Side-chain substitutions in an antibody Fv modelled against an ArnR1-like protein

The target is an ArnR1-like winged helix-turn-helix domain-containing protein from Candidatus Nitrosocosmicus oleophilus.

Target sequence: MLLSLKEDLIVKILEISKEGIAKSKIFESLTYLSKSQINRTLAYIVDNRMLQFTEINLQYVTTDKGLSYLEDRYNQKL

Starting Fv: VH: QVQLVESGGGLVKPGGSLRLSCAASGFTFSSYWMTWIRQAPGQGLEWVSYISAGGGKIYYADSVKGRFTISRDNAKNSLFLQMNSLRVEDTAVYYCARSRNGYTFRVWGQGTTVTVSS VL: DIQMTQSPSSLSASVGDRVTITCRASQSIYLSLNWYQQKPGKAPKLLIYAAIILQSGVPSRFSGSGSGTDFTLTISSLQPEDFATYYCQQHLLRTPITFGQGTRLEIK

In silico complex, binder last:
Amino acid sequence: MLLSLKEDLIVKILEISKEGIAKSKIFESLTYLSKSQINRTLAYIVDNRMLQFTEINLQYVTTDKGLSYLEDRYNQKL
Amino acid sequence: QVQLVESGGGLVKPGGSLRLSCAASGFTFSSYWMTWIRQAPGQGLEWVSYISAGGGKIYYADSVKGRFTISRDNAKNSLFLQMNSLRVEDTAVYYCARSRNGYTFRVWGQGTTVTVSS
Amino acid sequence: DIQMTQSPSSLSASVGDRVTITCRASQSIYLSLNWYQQKPGKAPKLLIYAAIILQSGVPSRFSGSGSGTDFTLTISSLQPEDFATYYCQQHLLRTPITFGQGTRLEIK
Repeated sequence: MLLSLKEDLIVKILEISKEGIAKSKIFESLTYLSKSQINRTLAYIVDNRMLQFTEINLQYVTTDKGLSYLEDRYNQKL
Repeated sequence: QVQLVESGGGLVKPGGSLRLSCAASGFTFSSYWMTWIRQAPGQGLEWVSYISAGGGKIYYADSVKGRFTISRDNAKNSLFLQMNSLRVEDTAVYYCARSRNGYTFRVWGQGTTVTVSS
Repeated sequence: DIQMTQSPSSLSASVGDRVTITCRASQSIYLSLNWYQQKPGKAPKLLIYAAIILQSGVPSRFSGSGSGTDFTLTISSLQPEDFATYYCQQHLLRTPITFGQGTRLEIK
């Protein structure tokens, strides 16, 4: 997917989901963003395998691939 | 219901050794990373070490590397900290803490006190 | 290592006051910041994780804000049980966990 999604929001969602978070908690915490924008970003990072949904807890959890993405962003010198 | 209980603290001379234990109950111990955090008298919190759920990833603060060894026994729901070559600056209350994967410490024990003094 | 500096070191406030405590990181940590409350003789208790997410069971008068290097914990209307020491803690990937030095909140 091209950069029509804000990279800042991708990073933010990966960061808050590192140890599991419910969708309702994401919406509560990012109140200045539309639910549509959040849902599109969640779908993108799930499709990219950077985030997964756990049915037992009904939570999004950042995957190892998602953590590597964060680490790459932290280490970028651009 | 979820509980962590530290033990094994005490008074020891510099250069001595102690082994701390943390007994876990009320949750699936093997699913969580475990952590030691200490607090010197009147001071703030200092991370010491953590160990992954399966025991395969182990990390130490620079101040304790080579002297302290973290381990776990998932069959006995127990976390350990072997402390060797103790120094006066290791004097602290030692807490064990639970996290999902090492970032956020949601469950803490009551702490056990280690005093290193001549 | 990433240094975490809290301000103020201590403060006094009255029940009902709005209280703010700040935490500054020596480099960007994005949202990799937690806030804890500790009462004398007790272990710390998690209040806020990922800089902005309220932990379950924590009163809604607590909130966290900020990203990057500058973070704020806010208590919107101080209660008697909020008298404690507050710590920030960073958890940026591939860095040693570090805590701020603490902010002691006393009731006037």

The site spans target helix residues, including K12, E15, I16, K18, K25, E71 and Y74, and the loop residues E19 and I21. Initially, heavy CDR-H3 gathers around E19 while the light loops cover the helices. Numbering is sequential along each chain, rather than by an antibody scheme, and residues not labelled heavy or light belong to the target. All structures and outcomes here are computed predictions, untested by experiment. Each round modifies the reference, the best design so far.

Round 1. Heavy Y103S in CDR-H3 and light S32G in CDR-L1 give a poorer predicted binder. Serine hydrogen-bonds to E19 but lacks the ring that lay against K18 and E19, while glycine gives up a hydrogen bond to E15. Either loss could be responsible.

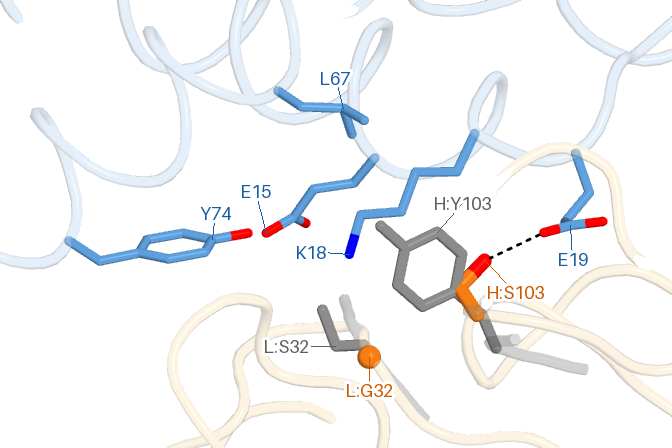
Heavy Y103S and light S32G near target E15, K18 and E19, with old side chains gray, new ones orange and target residues blue. In every panel, a dashed line is a polar contact in that particular model; the description keeps to bonds found in a majority of the models.

Round 2. Heavy T104S in CDR-H3 ranks higher and becomes the reference. Serine drops a methyl group but keeps the hydroxyl, and both backbone and side chain still hydrogen-bond to E19. These unchanged contacts do not explain the gain.

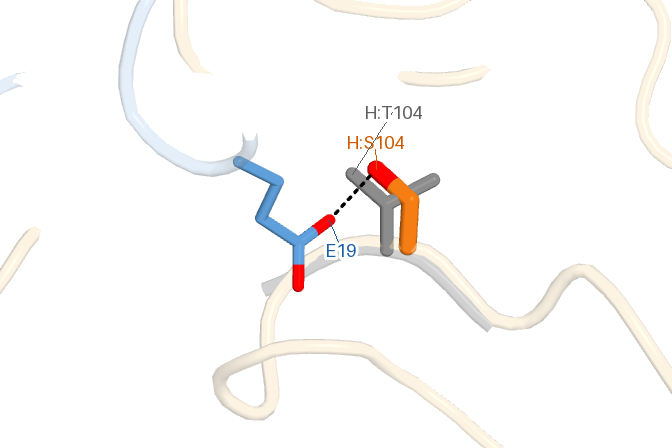
Heavy T104S beside target E19.

Round 3. With heavy S104T, light framework Y49R and light A50V in CDR-L2, predicted affinity is much lower. The arginine bonds to the G20 backbone and the valine still touches I16, but heavy 104 loses its backbone bond to E19 and heavy R106 its salt bridge. Undoing round 2 probably accounts for some of the decline.

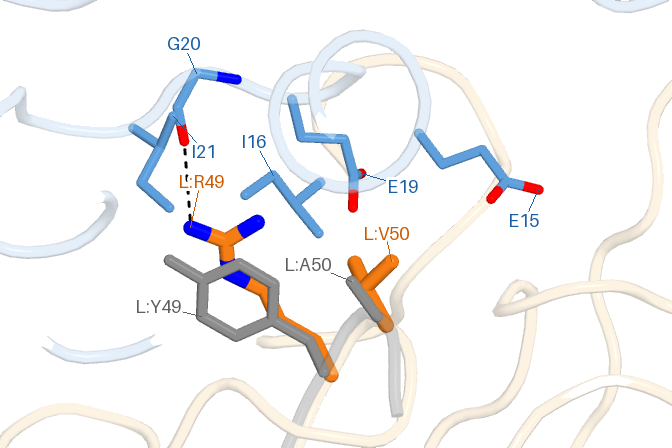
Light Y49R and A50V near target I16, E19 and G20.

Round 4. Light Y30E in CDR-L1, together with light Y49D and A50G, is predicted to diminish binding sharply. Packing of the light Y30 ring on E15 and Y74, and of the light A50 methyl on I16, dwindles to glancing contact. The new carboxylates also lie near E15 and E19, where repulsion is plausible.

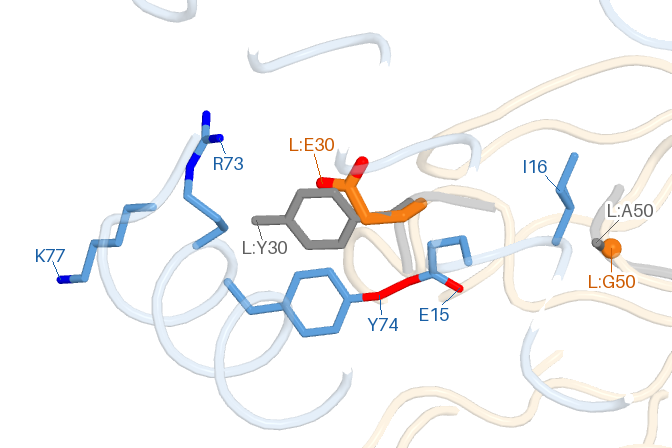
Light Y30E and A50G near target E15, I16 and Y74.

Round 5. Light A50Y with light L92M in CDR-L3 ranks far lower. Methionine rests on Y74 as leucine did, and tyrosine reaches beyond I16 to E15, K18 and E19. However, the hydrogen bonds from heavy G102 to E19 and light H91 to K18 disappear, suggesting that the ring crowds its neighbours.

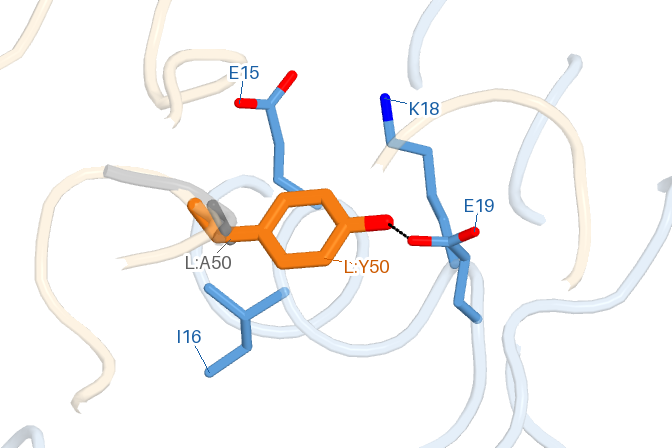
Light A50Y among target E15, I16, K18 and E19.

Round 6. Light S32F alone sends computed binding steeply down. A hydroxyl bonded to K18 gives way to a ring against E15, K18 and Y74, and heavy R100, G102 and R106 lose polar contacts with E19. Nonpolar bulk in this polar spot apparently unsettles the neighbouring heavy loop.

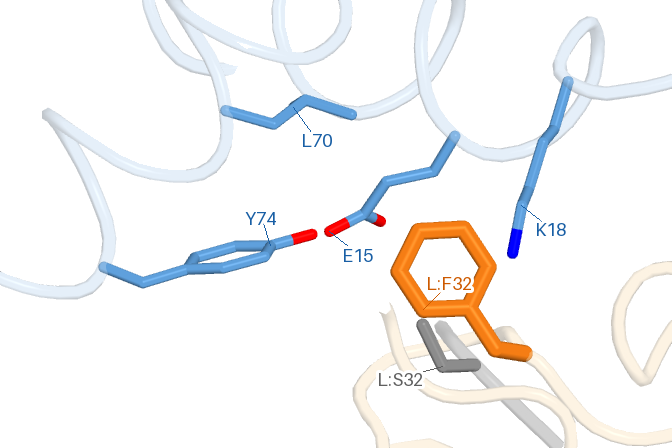
Light S32F among target E15, K18 and Y74.

Round 7. Light R94G in CDR-L3 is a poorer predicted binder. Arginine lay against E71 and paired with its negative charge, whereas glycine has no lasting target contact. Losing either the packing or the salt bridge could explain this.

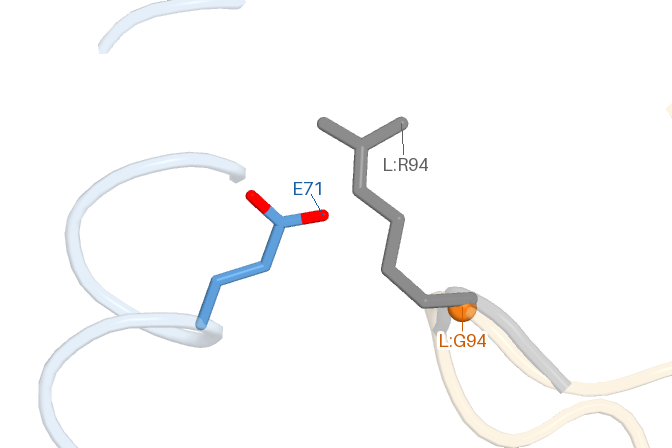
Light R94G opposite target E71.

Round 8. Heavy R100H in CDR-H3, with light I52T and I53V in CDR-L2, ranks lower. Histidine preserves the contacts with E19 and threonine adds a hydrogen bond to K12, but the shorter valine no longer reaches I21. Heavy S104 and R106 also lose a hydrogen bond and a salt bridge to E19, respectively, so no single cause emerges.

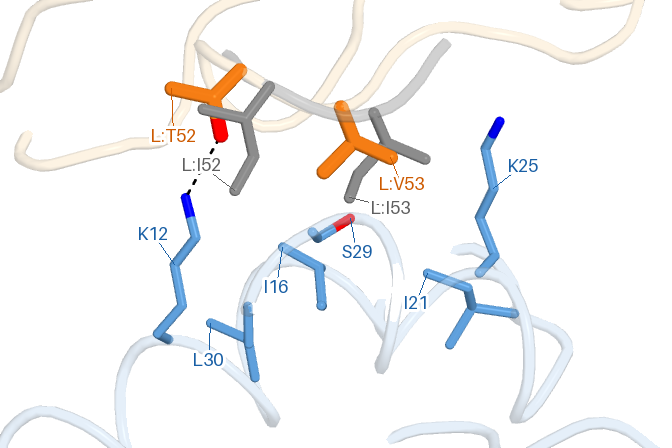
Light I52T and I53V near target K12, I16, I21 and K25.

Round 9. For light S32D, predicted affinity is far lower. Serine hydrogen-bonded to K18, but the variant yields no reliable bound structure in which to trace contacts. An acid might seem suited to K18, yet repulsion from nearby E15 may outweigh that attraction.

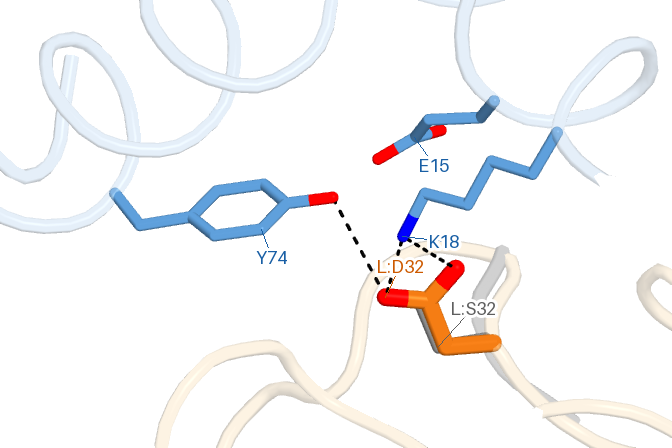
Light S32D with target E15, K18 and Y74.

Round 10. With light R94L, computed binding goes down. Leucine retains the packing on E71 but cannot form the salt bridge, and several heavy-chain contacts with E19 lapse. Taken with round 7, this suggests that arginine's charge matters more than its bulk.

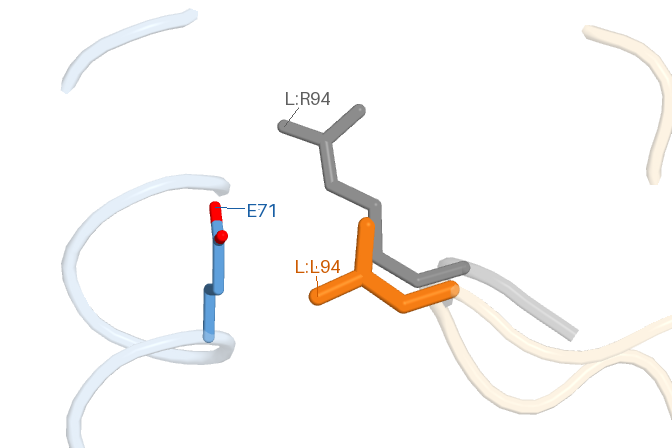
Light R94L beside target E71.

Round 11. Heavy R100N and light Y30D make a much poorer predicted binder. Asparagine keeps the contacts with E19 and adds a bond to its backbone. Aspartate still touches Y74 and pairs with K77, but places negative charge beside E15, where tyrosine had packed. As in round 4, repulsion is a plausible contributor.

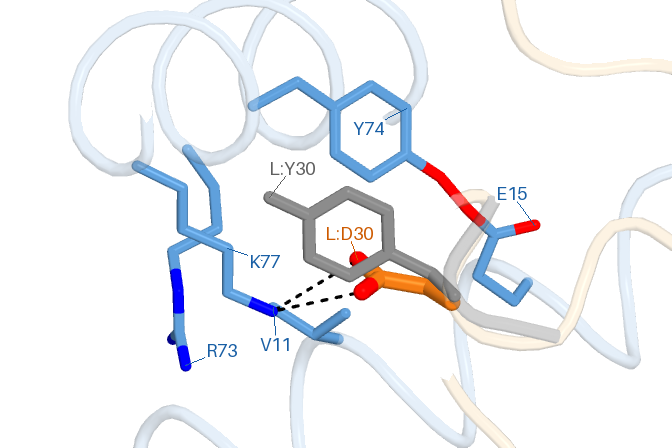
Light Y30D near target E15, Y74 and K77.

Round 12. Heavy S104H ranks about level with the reference, which is retained. Histidine keeps the backbone bond to E19 and replaces the hydroxyl's hydrogen bond with packing. This position evidently has room for a larger residue.

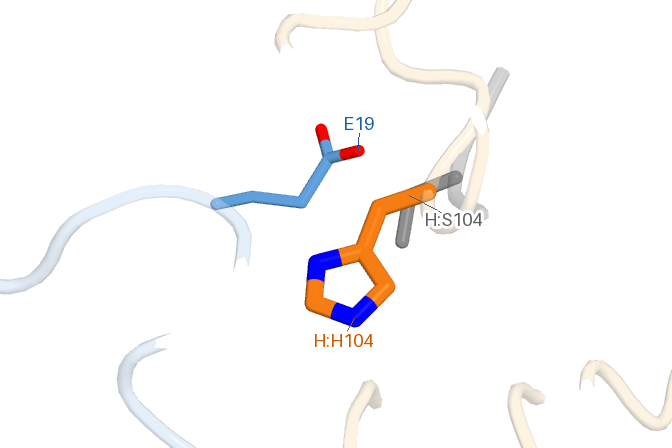
Heavy S104H beside target E19.

Round 13. Heavy G102S in CDR-H3 is predicted to diminish binding greatly. Glycine bound E19 through its backbone; serine instead uses its side chain and presses on K18 and E19. Heavy Y103 loses its hold on E19, and light H91 its bond to K18. The loop may need glycine's compactness or conformational freedom.

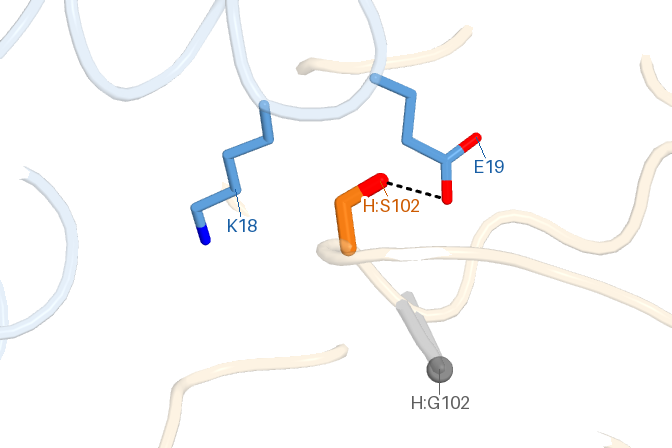
Heavy G102S near target K18 and E19, with the old binder superimposed on the new pose.

Round 14. Heavy R106H in CDR-H3 and light L92R are together predicted to boost binding, and both enter the reference. Histidine exchanges a salt bridge with E19 for a hydrogen bond, while the light-chain arginine lies on Y74 as leucine did. Heavy S104 trades its bonds to E19 for packing. These contacts leave the gain unexplained.

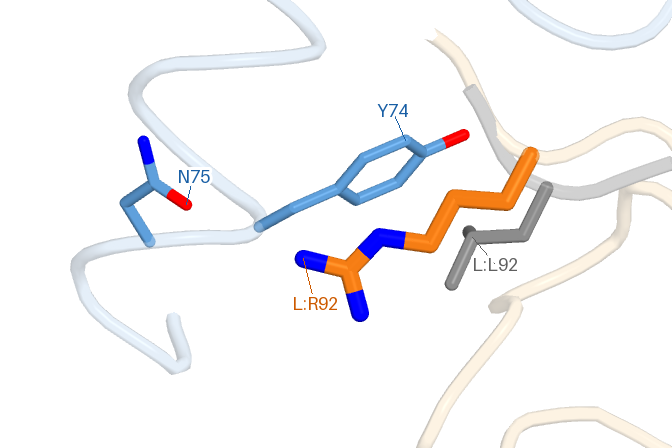
Light L92R near target Y74 and N75.

Round 15. Heavy R100K and H106L, with light L93V in CDR-L3, give a better predicted binder, and all are carried forward. Lysine preserves the packing and backbone bond at E19. Heavy 106 loses its bond to E19, and light 93 withdraws from L67, E71 and Y74. Those losses cannot explain the gain, although in this new reference light R92 pairs with E71 and light S32 bonds to E15, K18 and Y74.

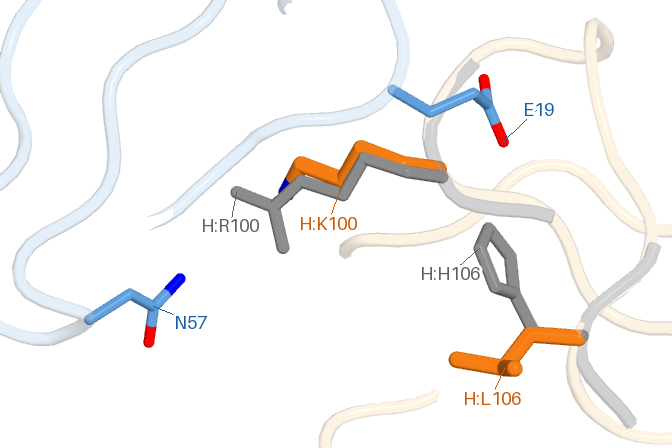
Heavy R100K and H106L with target E19 and N57.

Round 16. Light S32N with light I53W ranks much lower. Asparagine keeps the bonds to K18 and Y74 but loses those to E15. Tryptophan leaves I16 for E28 and S29 while staying on K25, and the light L54 bond to K25 and light R92 salt bridge to E71 break. Larger side chains may shift the light chain's seating.

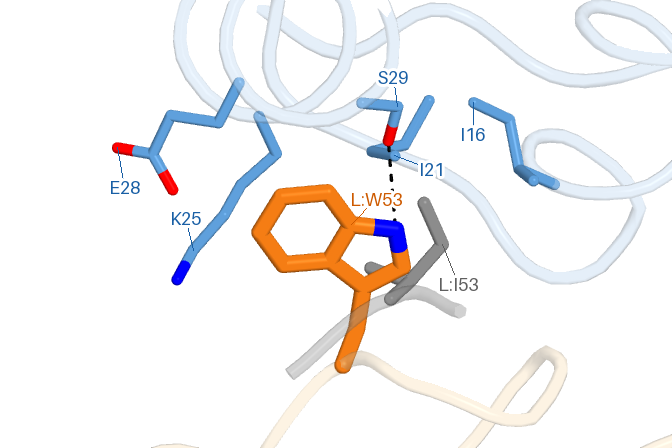
Light I53W near target I16, K25, E28 and S29.

Round 17. With heavy K100R and light Y30R and R92F, predicted affinity is lower. The heavy-chain arginine adds a bond to Q59. Light R30 pairs with E15 but abandons V11 and L78 and approaches the like-charged K77. Phenylalanine keeps Y74 but forfeits the E71 salt bridge, and light S32 loses its bonds to E15 and Y74. The new contacts apparently fail to compensate.

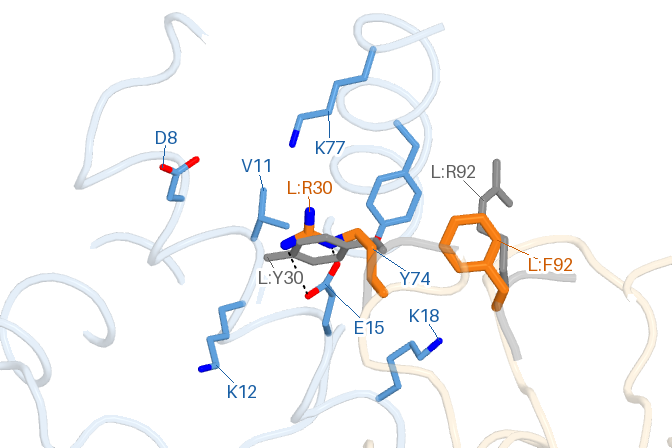
Light Y30R and R92F near target V11, E15, Y74 and K77.

Round 18. Under light Y30H, L31H (both CDR-L1) and I53V, computed binding goes down markedly. Light H30 keeps Y74 and L78 but loses V11 and E15, and valine exchanges K25 for I21. Light H31 bonds to E15 where leucine had packed, while light S32 loses its E15 bonds. Reduced nonpolar cover may contribute, although no substitution is isolated.

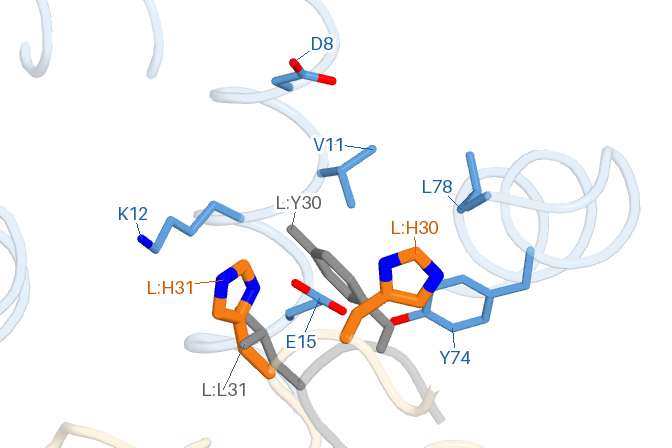
Light Y30H and L31H near target V11, K12, E15 and Y74.

The best design is that of round 15, carrying heavy R100K, T104S and R106L and light L92R and L93V. It ranks far above the start, and its interface is predicted with confidence.

Final Fv: VH: QVQLVESGGGLVKPGGSLRLSCAASGFTFSSYWMTWIRQAPGQGLEWVSYISAGGGKIYYADSVKGRFTISRDNAKNSLFLQMNSLRVEDTAVYYCARSKNGYSFLVWGQGTTVTVSS VL: DIQMTQSPSSLSASVGDRVTITCRASQSIYLSLNWYQQKPGKAPKLLIYAAIILQSGVPSRFSGSGSGTDFTLTISSLQPEDFATYYCQQHRVRTPITFGQGTRLEIK

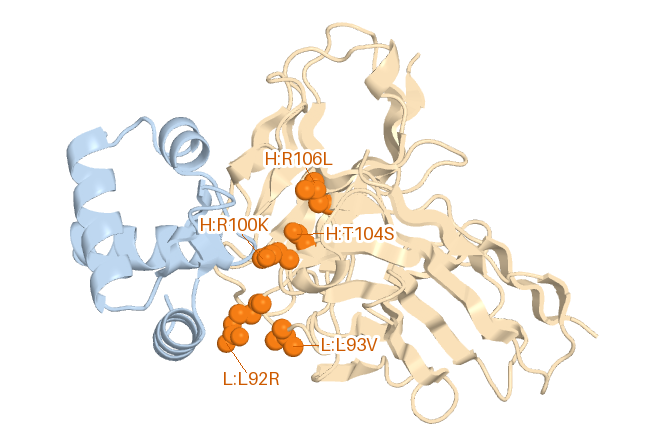
The final complex, with the target pale blue, the binder pale orange and side chains differing from the start as orange spheres.

The predictions favor a binder that surrounds E19 with backbone hydrogen bonds from heavy 100 to 104. Glycine is preferred at heavy 102, with heavy Y103 against K18 and E19. Serine or histidine suits heavy 104, and a salt bridge from heavy 106 appears dispensable.

On the helices, they favor a small hydroxyl at light 32 among E15, K18 and Y74, with light H91 also bonding to K18. Arginine is preferred at light 94, at least before light R92 takes up the pairing with E71. Light Y30 and L31 cover the surface around E15, and light A50 and I53 cover I16, although these were changed only in combinations. The features to avoid are acids near E15, bulk at light 32 or 50, and new side-chain contacts gained at the expense of the bonds around K18 and E19.